User: How does a binder grip a mostly helical surface where glycines and alanines offer little side chain to hold, and greasy groups lie among amides and lysines? My target is a lipoprotein, or one domain of it, and I have a 63-residue minibinder.

Target: MKKLTTALLAAGLIISASACSAPAKLTTAETCDRLKIVVTDPSANAGKTGMVILGNKLRPLVGGASDEMKPAVQAILDYADENAKENPDSEKVAQLQAGYQKAGATFGQLCNN

Starting binder: SEEILRLFMEALKKYQERVEEIMEEHEKKGLSLKSVYWFIIFAYNMFMFEFNFALEELEKEQQ

Structure prediction before any mutation:
Amino acid sequence: MKKLTTALLAAGLIISASACSAPAKLTTAETCDRLKIVVTDPSANAGKTGMVILGNKLRPLVGGASDEMKPAVQAILDYADENAKENPDSEKVAQLQAGYQKAGATFGQLCNN
Amino acid sequence: SEEILRLFMEALKKYQERVEEIMEEHEKKGLSLKSVYWFIIFAYNMFMFEFNFALEELEKEQQ
């Protein structure tokens, strides 16, 4: 009884602390798992509406992404946000495409598990 | 119909160029097959986005 009660309270406190503070930093593996779901979703290759959806999925992930993966998540988000605009800037899009491709390289190097 | 095919072929050509760049980088740097796979997935996403965006713009012009 005491052992089970103590475990529940400790678990409860840990969960509550995590919920009440800034989001905990994800590990690289956790960031990879979440990013993999986002980039394989059909919205990731849909038109302008897909870019809005992609950006909305990535925005909360950037803040919690591991330091190794944050540049890749940010690059994908920046690509999505520019392409979601009513009138994307073609030169900025070209630059962001290079960043998007580099994010693919980072993903391939770090997320192959 | 002819405009749709043209837009598709333009996007496909860009995709082919990106895949060729990925395969060249693999040869030079010895990338793993899993890394090449993910490079191609990201290139595919750009291809499909570019095609779907072009279709959306074409549909606006025809309204």
């Amino acid at each position: 009884m005491k052992k089970l009660t103590t475990a529940l309270l400790a678990a409860g406190l840990i969960i509550s602390a995590s919920a009440c503070s800034a989001p905990a930093k994800l590990t690289t593996a956790e960031t990879c798992d979440r990013l993999k779901i986002v980039v394989t979703d059909p919205s990731a290759n849909a038109g302008k509406t897909g870019m809005v959806i992609l950006g909305n999925k990535l925005r909360p992930l950037v803040g919690g992404a591991s330091d190794e993966m944050k540049p890749a998540v940010q690059a994908i988000l920046d690509y999505a946000d520019e392409n979601a605009k009513e009138n994307p800037d073609s030169e900025k899009v070209a630059q962001l495409q290079a960043g998007y491709q580099k994010a693919g390289a980072t993903f391939g190097q770090l997320c192959n598990n | 119909s002819e405009e749709i095919l043209r837009l598709f072929m333009e996007a496909l050509k860009k995709y082919q160029e990106r895949v060729e760049e990925i395969m060249e980088e693999h040869e030079k740097k010895g990338l793993s097959l899993k890394s090449v796979y993910w490079f191609i997935i990201f290139a595919y996403n750009m291809f499909m986005f570019e095609f779907n965006f072009a279709l959306e713009e074409l549909e606006k012009e025809q309204q």

Reply: It has to match the surface's shape while leaving polar groups a partner or access to water. This binder approaches mainly with its second helix. Every structure and effect described here comes from computational prediction of the complex, not from measurement.

User: What happens on mutating binder glutamate 56 to tyrosine?

Reply: Glu56, late in the second helix, hydrogen-bonds to the backbone of target Lys48. The mutation is predicted to weaken binding, so the starting design remains the current lead. No reliable placement emerges for the variant, but a bulky, neutral ring may suit this spot beside a lysine less than an acid does.

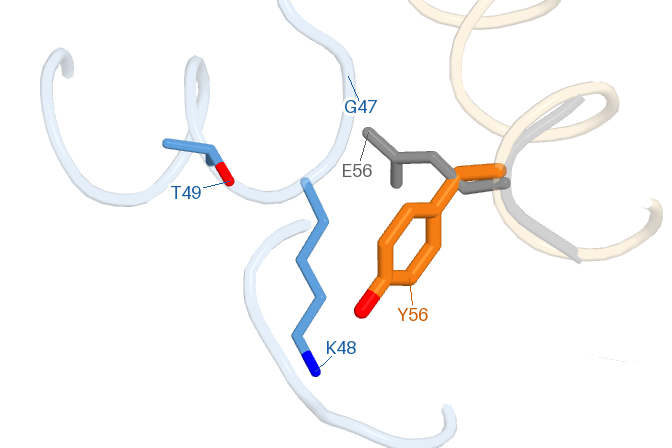
Glutamate 56 to tyrosine, with the old side chain gray, the new one orange, and target Gly47, Lys48 and Thr49 blue. The close-ups each come from a single predicted structure, whose polar contacts are dashed; the text follows the consensus of the predictions, so the two can differ.

User: And tryptophan 38 to asparagine?

Reply: Binder Trp38 rests against target Lys36, Thr40 and Phe107. This design is expected to be a much weaker binder. Its bound arrangement is uncertain, though a small amide probably cannot cover the surface that the broad indole does.

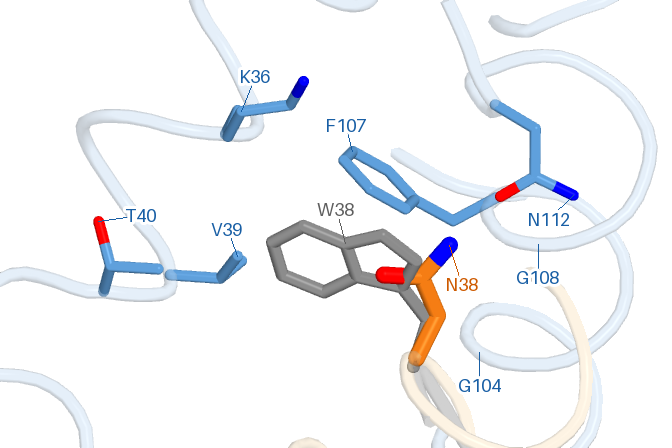
Tryptophan 38 to asparagine, overlaid on the earlier design's pose, near target Lys36, Thr40 and Phe107.

User: What about tryptophan 38 to leucine with phenylalanine 49 to threonine?

Reply: Besides the indole's contacts, this involves binder Phe49, which touches target Gly47, Met51 and Asn83 and shares a backbone hydrogen bond with target Asn45. The pair is predicted to be very harmful, and gives no dependable complex. Shrinking both aromatics plausibly sacrifices nonpolar contact, but the blame cannot be divided.

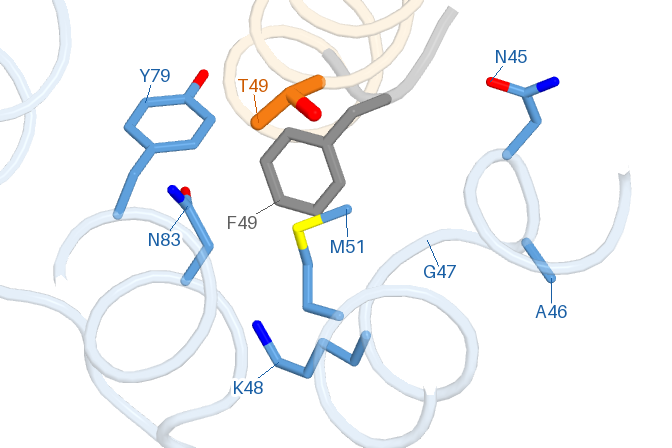
Phenylalanine 49 to threonine, near target Asn45, Gly47, Met51 and Asn83.

User: Serine 35 to arginine, plus glutamate 50 to histidine?

Reply: Binder Ser35 sits against target Gly108 and hydrogen-bonds to its backbone, while Glu50 bonds to target Gln97. Weaker binding is predicted. The geometry is unresolved; arginine may be too large for so close an approach, though the histidine could also contribute.

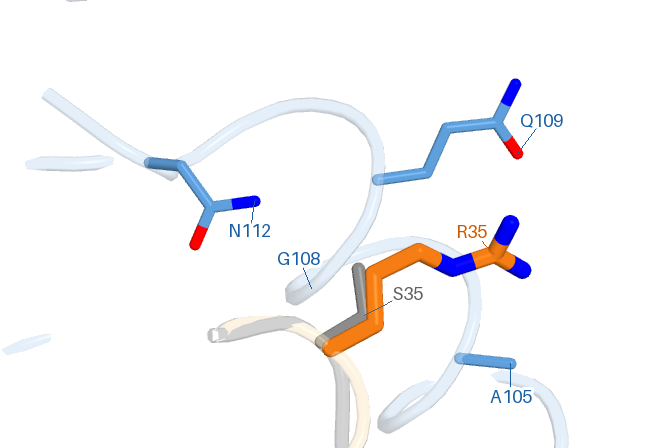
Serine 35 to arginine, beside target Ala105, Gly108, Gln109 and Asn112.

User: How about arginine 18 to methionine with serine 35 to aspartate?

Reply: Arg18, on the binder's first helix, only grazes target Gln97 and Gln101, and Ser35 meets target Gly108. Together the mutations are predicted to weaken binding greatly. There is no trustworthy structure, but an acid facing a backbone carbonyl is one possible cause.

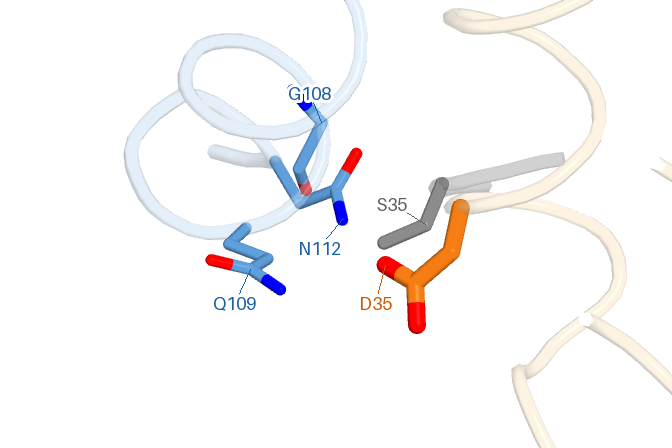
Serine 35 to aspartate, overlaid on the earlier design's pose, with target Gly108, Gln109 and Asn112.

User: What does phenylalanine 39 to arginine do?

Reply: Binder Phe39 lies over target Gly104 and Ala105. The mutation is predicted to be helpful, and this design becomes the current lead. Arg39 keeps only the Ala105 contact, and binder Arg18 gains a hydrogen bond to target Gln101. The position may be partly exposed, suiting a flexible, polar side chain better than a ring.

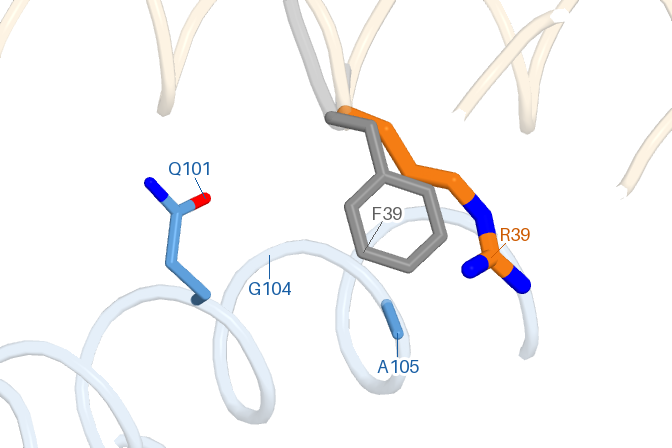
Phenylalanine 39 to arginine, by target Gln101, Gly104 and Ala105.

User: On that lead, what about tryptophan 38 to methionine?

Reply: Trp38 still covers target Lys36, Thr40 and Phe107. A weaker binder is expected, so tryptophan stays. Methionine reaches Lys36 and Phe107 but misses Thr40, and contacts shift elsewhere. Being hydrophobic is apparently not enough without the ring's breadth.

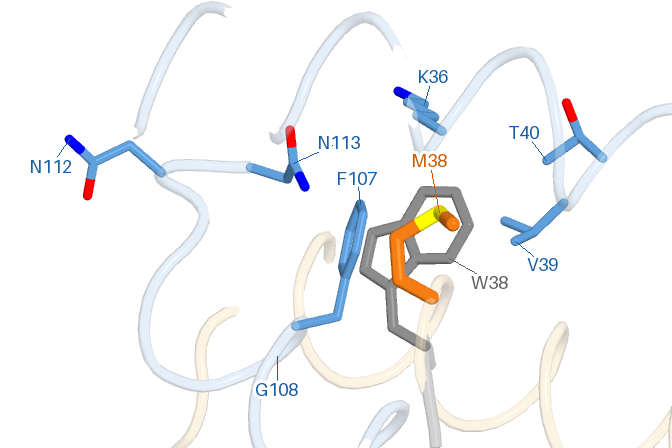
Tryptophan 38 to methionine, near target Lys36, Thr40 and Phe107.

User: And arginine 18 to histidine with phenylalanine 42 to leucine?

Reply: Binder Arg18 bonds to target Gln101, and Phe42 nestles among target Val39, Ile76, Tyr100, Ala103, Gly104 and Phe107. The combination is predicted to be harmful. His18 touches Gln101 without the hydrogen bond, while Leu42 gains a backbone hydrogen bond to Tyr100 but loses Ala103 and Gly104. An underfilled pocket is plausible, although neither mutation is isolated.

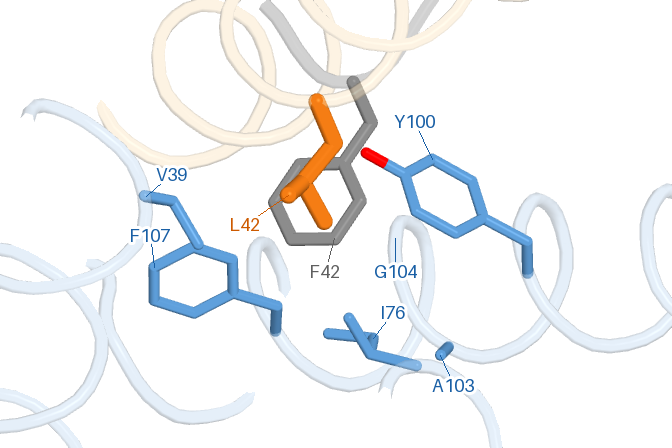
Phenylalanine 42 to leucine, among target Val39, Ile76, Tyr100, Ala103, Gly104 and Phe107.

User: Glutamate 56 to aspartate?

Reply: In the current lead, Glu56 touches target Gly47 and bonds to the backbone of target Lys48. Shortening it is predicted to be harmless but no improvement, so the lead stands. Asp56 only brushes Lys48, which suggests that the hydrogen bond is dispensable and that tyrosine's problem is bulk or lost charge.

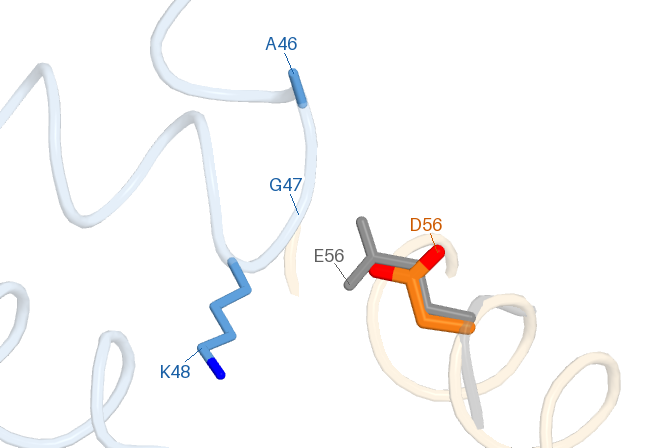
Glutamate 56 to aspartate, beside target Ala46, Gly47 and Lys48.

User: How does methionine 46 to leucine fare?

Reply: Binder Met46, midway along the second helix, contacts target Tyr79, Gln97, Tyr100 and Gln101. Leucine is predicted to strengthen binding and joins the current lead. It keeps the same neighbours, while binder Arg18 switches its hydrogen bond from target Gln101 to Gln97. The contacts hardly explain the gain; perhaps the less flexible leucine gives up less freedom on binding.

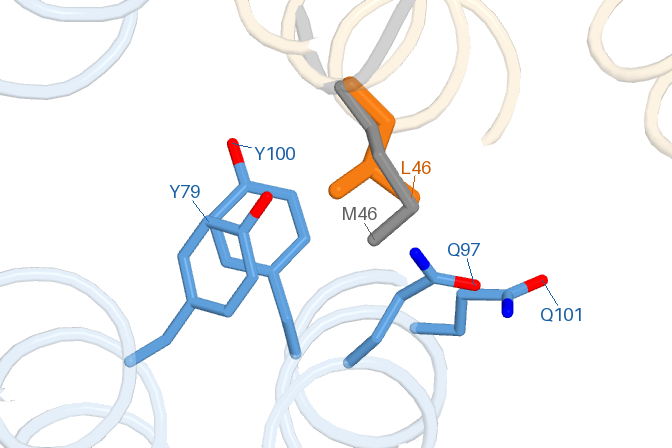
Methionine 46 to leucine, against target Tyr79, Gln97, Tyr100 and Gln101.

User: What about tryptophan 38 to tyrosine with phenylalanine 42 to glutamine?

Reply: Both binder rings touch target Phe107, with Trp38 extending to target Lys36 and Thr40 and Phe42 filling the neighbouring pocket. This design is expected to be a far weaker binder. It has no convincing docked arrangement, conceivably because it trims one ring while putting an amide in greasy surroundings.

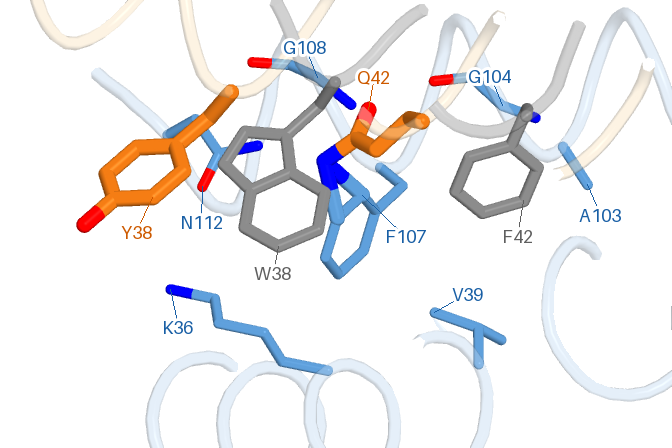
Phenylalanine 42 to glutamine and tryptophan 38 to tyrosine, near target Lys36, Val39, Gly104 and Phe107.

User: Serine 32 to leucine, together with tryptophan 38 to leucine?

Reply: Ser32, in the binder's loop, skims target Asn112, and Trp38 lies on its patch by target Phe107. The mutations are predicted to be very harmful. New contacts cannot be assigned reliably, but losing the indole is the likelier cause, given the single mutations there.

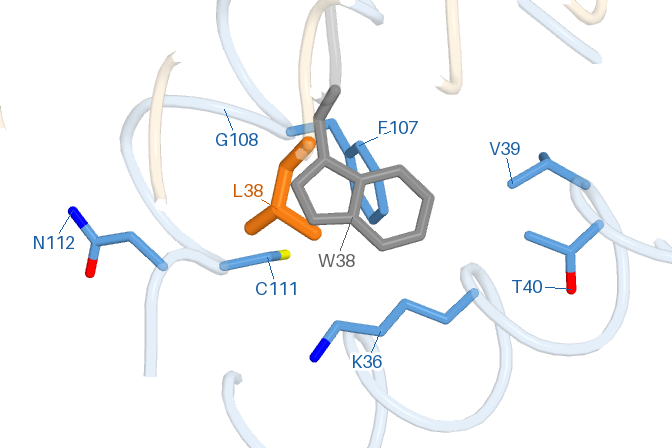
Tryptophan 38 to leucine, with target Lys36, Thr40, Phe107 and Asn112.

User: And lysine 34 to glutamine with phenylalanine 49 to isoleucine?

Reply: Binder Lys34 touches target Asn112, and Phe49 now meets target Gly47, Met51, Tyr79 and Asn83. A much stronger binder is expected, and both mutations enter the current lead. Gln34 retains Asn112, while Ile49 keeps just Met51 and Tyr79. Binder Asn45, Asn52 and Phe53 gain contacts with target Tyr100, Asn45 and Gly47 respectively, although the hydrogen bonds to target Gln97 disappear. The smaller isoleucine may let the helix settle closer, but the credit belongs to the pair.

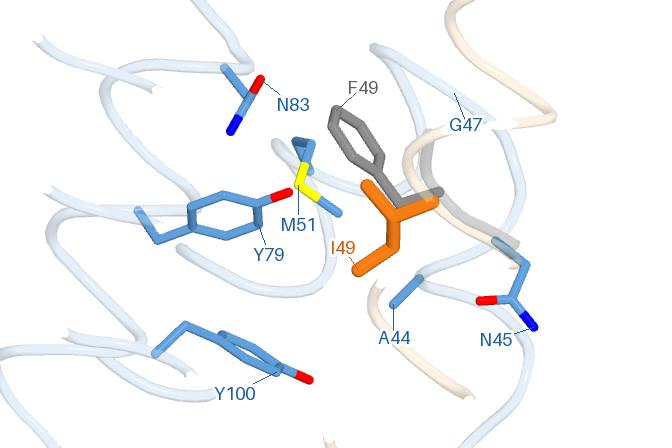
Phenylalanine 49 to isoleucine, near target Gly47, Met51, Tyr79 and Asn83.

User: What does arginine 39 to glutamine do?

Reply: Binder Arg39 leans on target Ala105. Binding is predicted to be essentially unchanged, and arginine is kept. Glutamine makes the same contact, so the positive charge seems unnecessary.

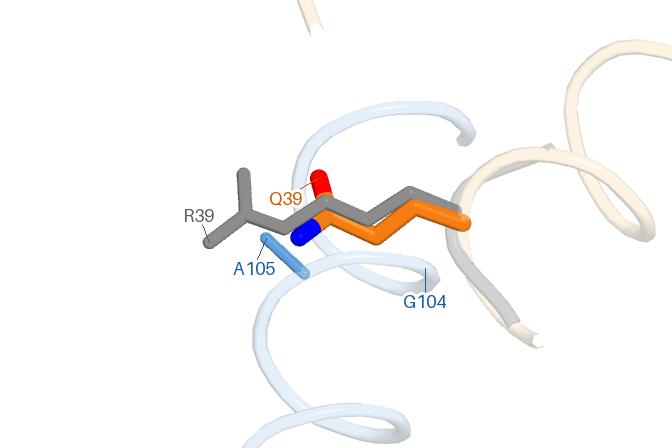
Arginine 39 to glutamine, by target Gly104 and Ala105.

User: Arginine 18 to isoleucine, plus phenylalanine 42 to valine?

Reply: Binder Arg18 now rests on target Gln101, and Phe42 occupies the pocket lined by target Val39, Ile76 and Phe107. These mutations are predicted to weaken binding sharply, leaving the binder's placement uncertain. Valine is probably too short for the pocket, and both replacements are beta-branched, which helices tend to disfavor.

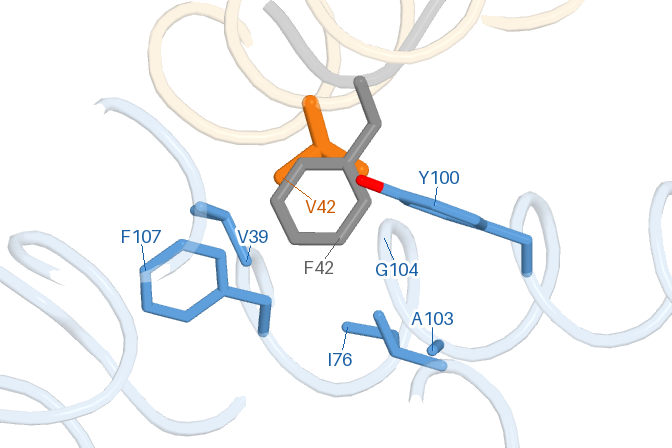
Phenylalanine 42 to valine, among target Val39, Ile76, Tyr100 and Phe107.

User: How about leucine 46 to glutamine?

Reply: Binder Leu46 sits against target Tyr79, Gln97, Tyr100 and Gln101. The mutation is predicted to be very harmful. Gln46 loses Tyr79 but hydrogen-bonds to Gln101, and binder Arg18 and Glu50 regain bonds to the target glutamines. These apparently cannot repay the lost hydrophobic contact and the cost of stripping water from an amide.

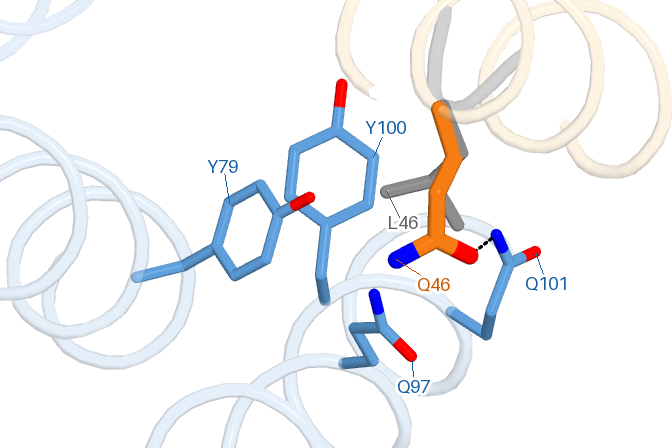
Leucine 46 to glutamine, against target Tyr79, Gln97, Tyr100 and Gln101.

User: And arginine 18 to tyrosine with arginine 39 to tryptophan?

Reply: These arginines touch target Gln101 and Ala105 respectively. The design is expected to be a much weaker binder. Both contacts survive, and Trp39 adds target Gly104, so the contacts do not explain the drop. A ring at 39 may again be unfavorable, though Tyr18 could be responsible.

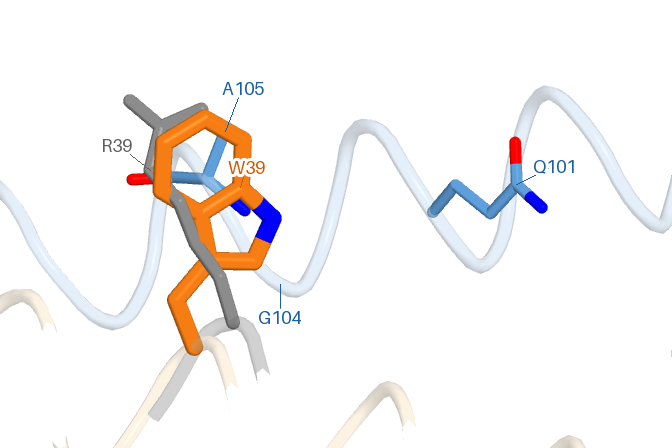
Arginine 39 to tryptophan, by target Gln101, Gly104 and Ala105.

User: What about phenylalanine 53 to tryptophan?

Reply: Binder Phe53 lies against target Gly47, Lys48, Met51 and Asn83. Enlarging it is predicted to weaken binding greatly. Trp53 trades all those partners for target Pro88, and binder Glu56 loses target Gly47. The indole seems too big for the space and is probably pushed out.

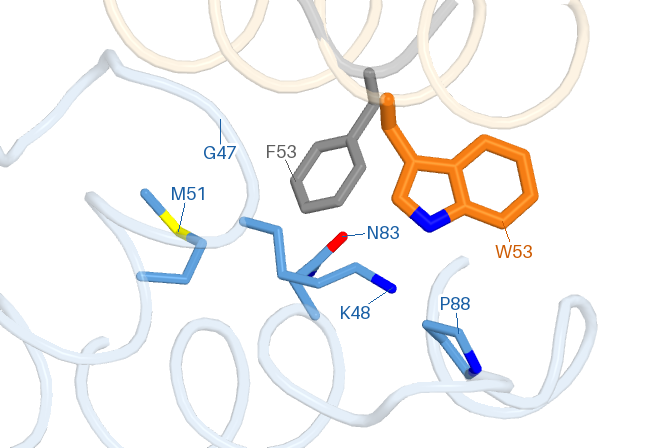
Phenylalanine 53 to tryptophan, near target Gly47, Lys48, Met51, Asn83 and Pro88.

User: Which design comes out best, and what does this target want?

Reply: The best combines lysine 34 to glutamine, phenylalanine 39 to arginine, methionine 46 to leucine and phenylalanine 49 to isoleucine. It is expected to be a far stronger binder than the start, and its interface is modelled with confidence.

Its sequence: SEEILRLFMEALKKYQERVEEIMEEHEKKGLSLQSVYWRIIFAYNLFMIEFNFALEELEKEQQ

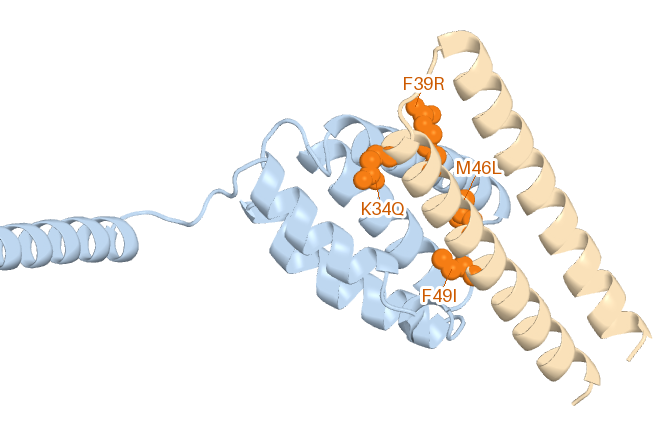
The whole final complex, with the target pale blue, the binder pale orange and the side chains that differ from the start as orange spheres.

The predictions favor a closely fitted hydrophobic stripe along the binder's second helix: broad Trp38 over target Thr40 and Phe107, Phe42 in the pocket by target Val39 and Ile76, Leu46 against target Tyr79 and Tyr100, and Ile49 and Phe53 around target Met51. The support for Ile49 comes only in combination with Gln34.

Around that stripe they favor polar residues: small Ser35 against target Gly108, arginine or glutamine at 39, and either acid at 56. Binder Asn45 and Asn52 hydrogen-bond to the target backbone, though no mutation tests them. The predictions argue against shrinking 38 or 42, putting an amide at 46, enlarging 53, or placing rings at 39 or 56. Here, nonpolar fit appears to matter more than extra hydrogen bonds.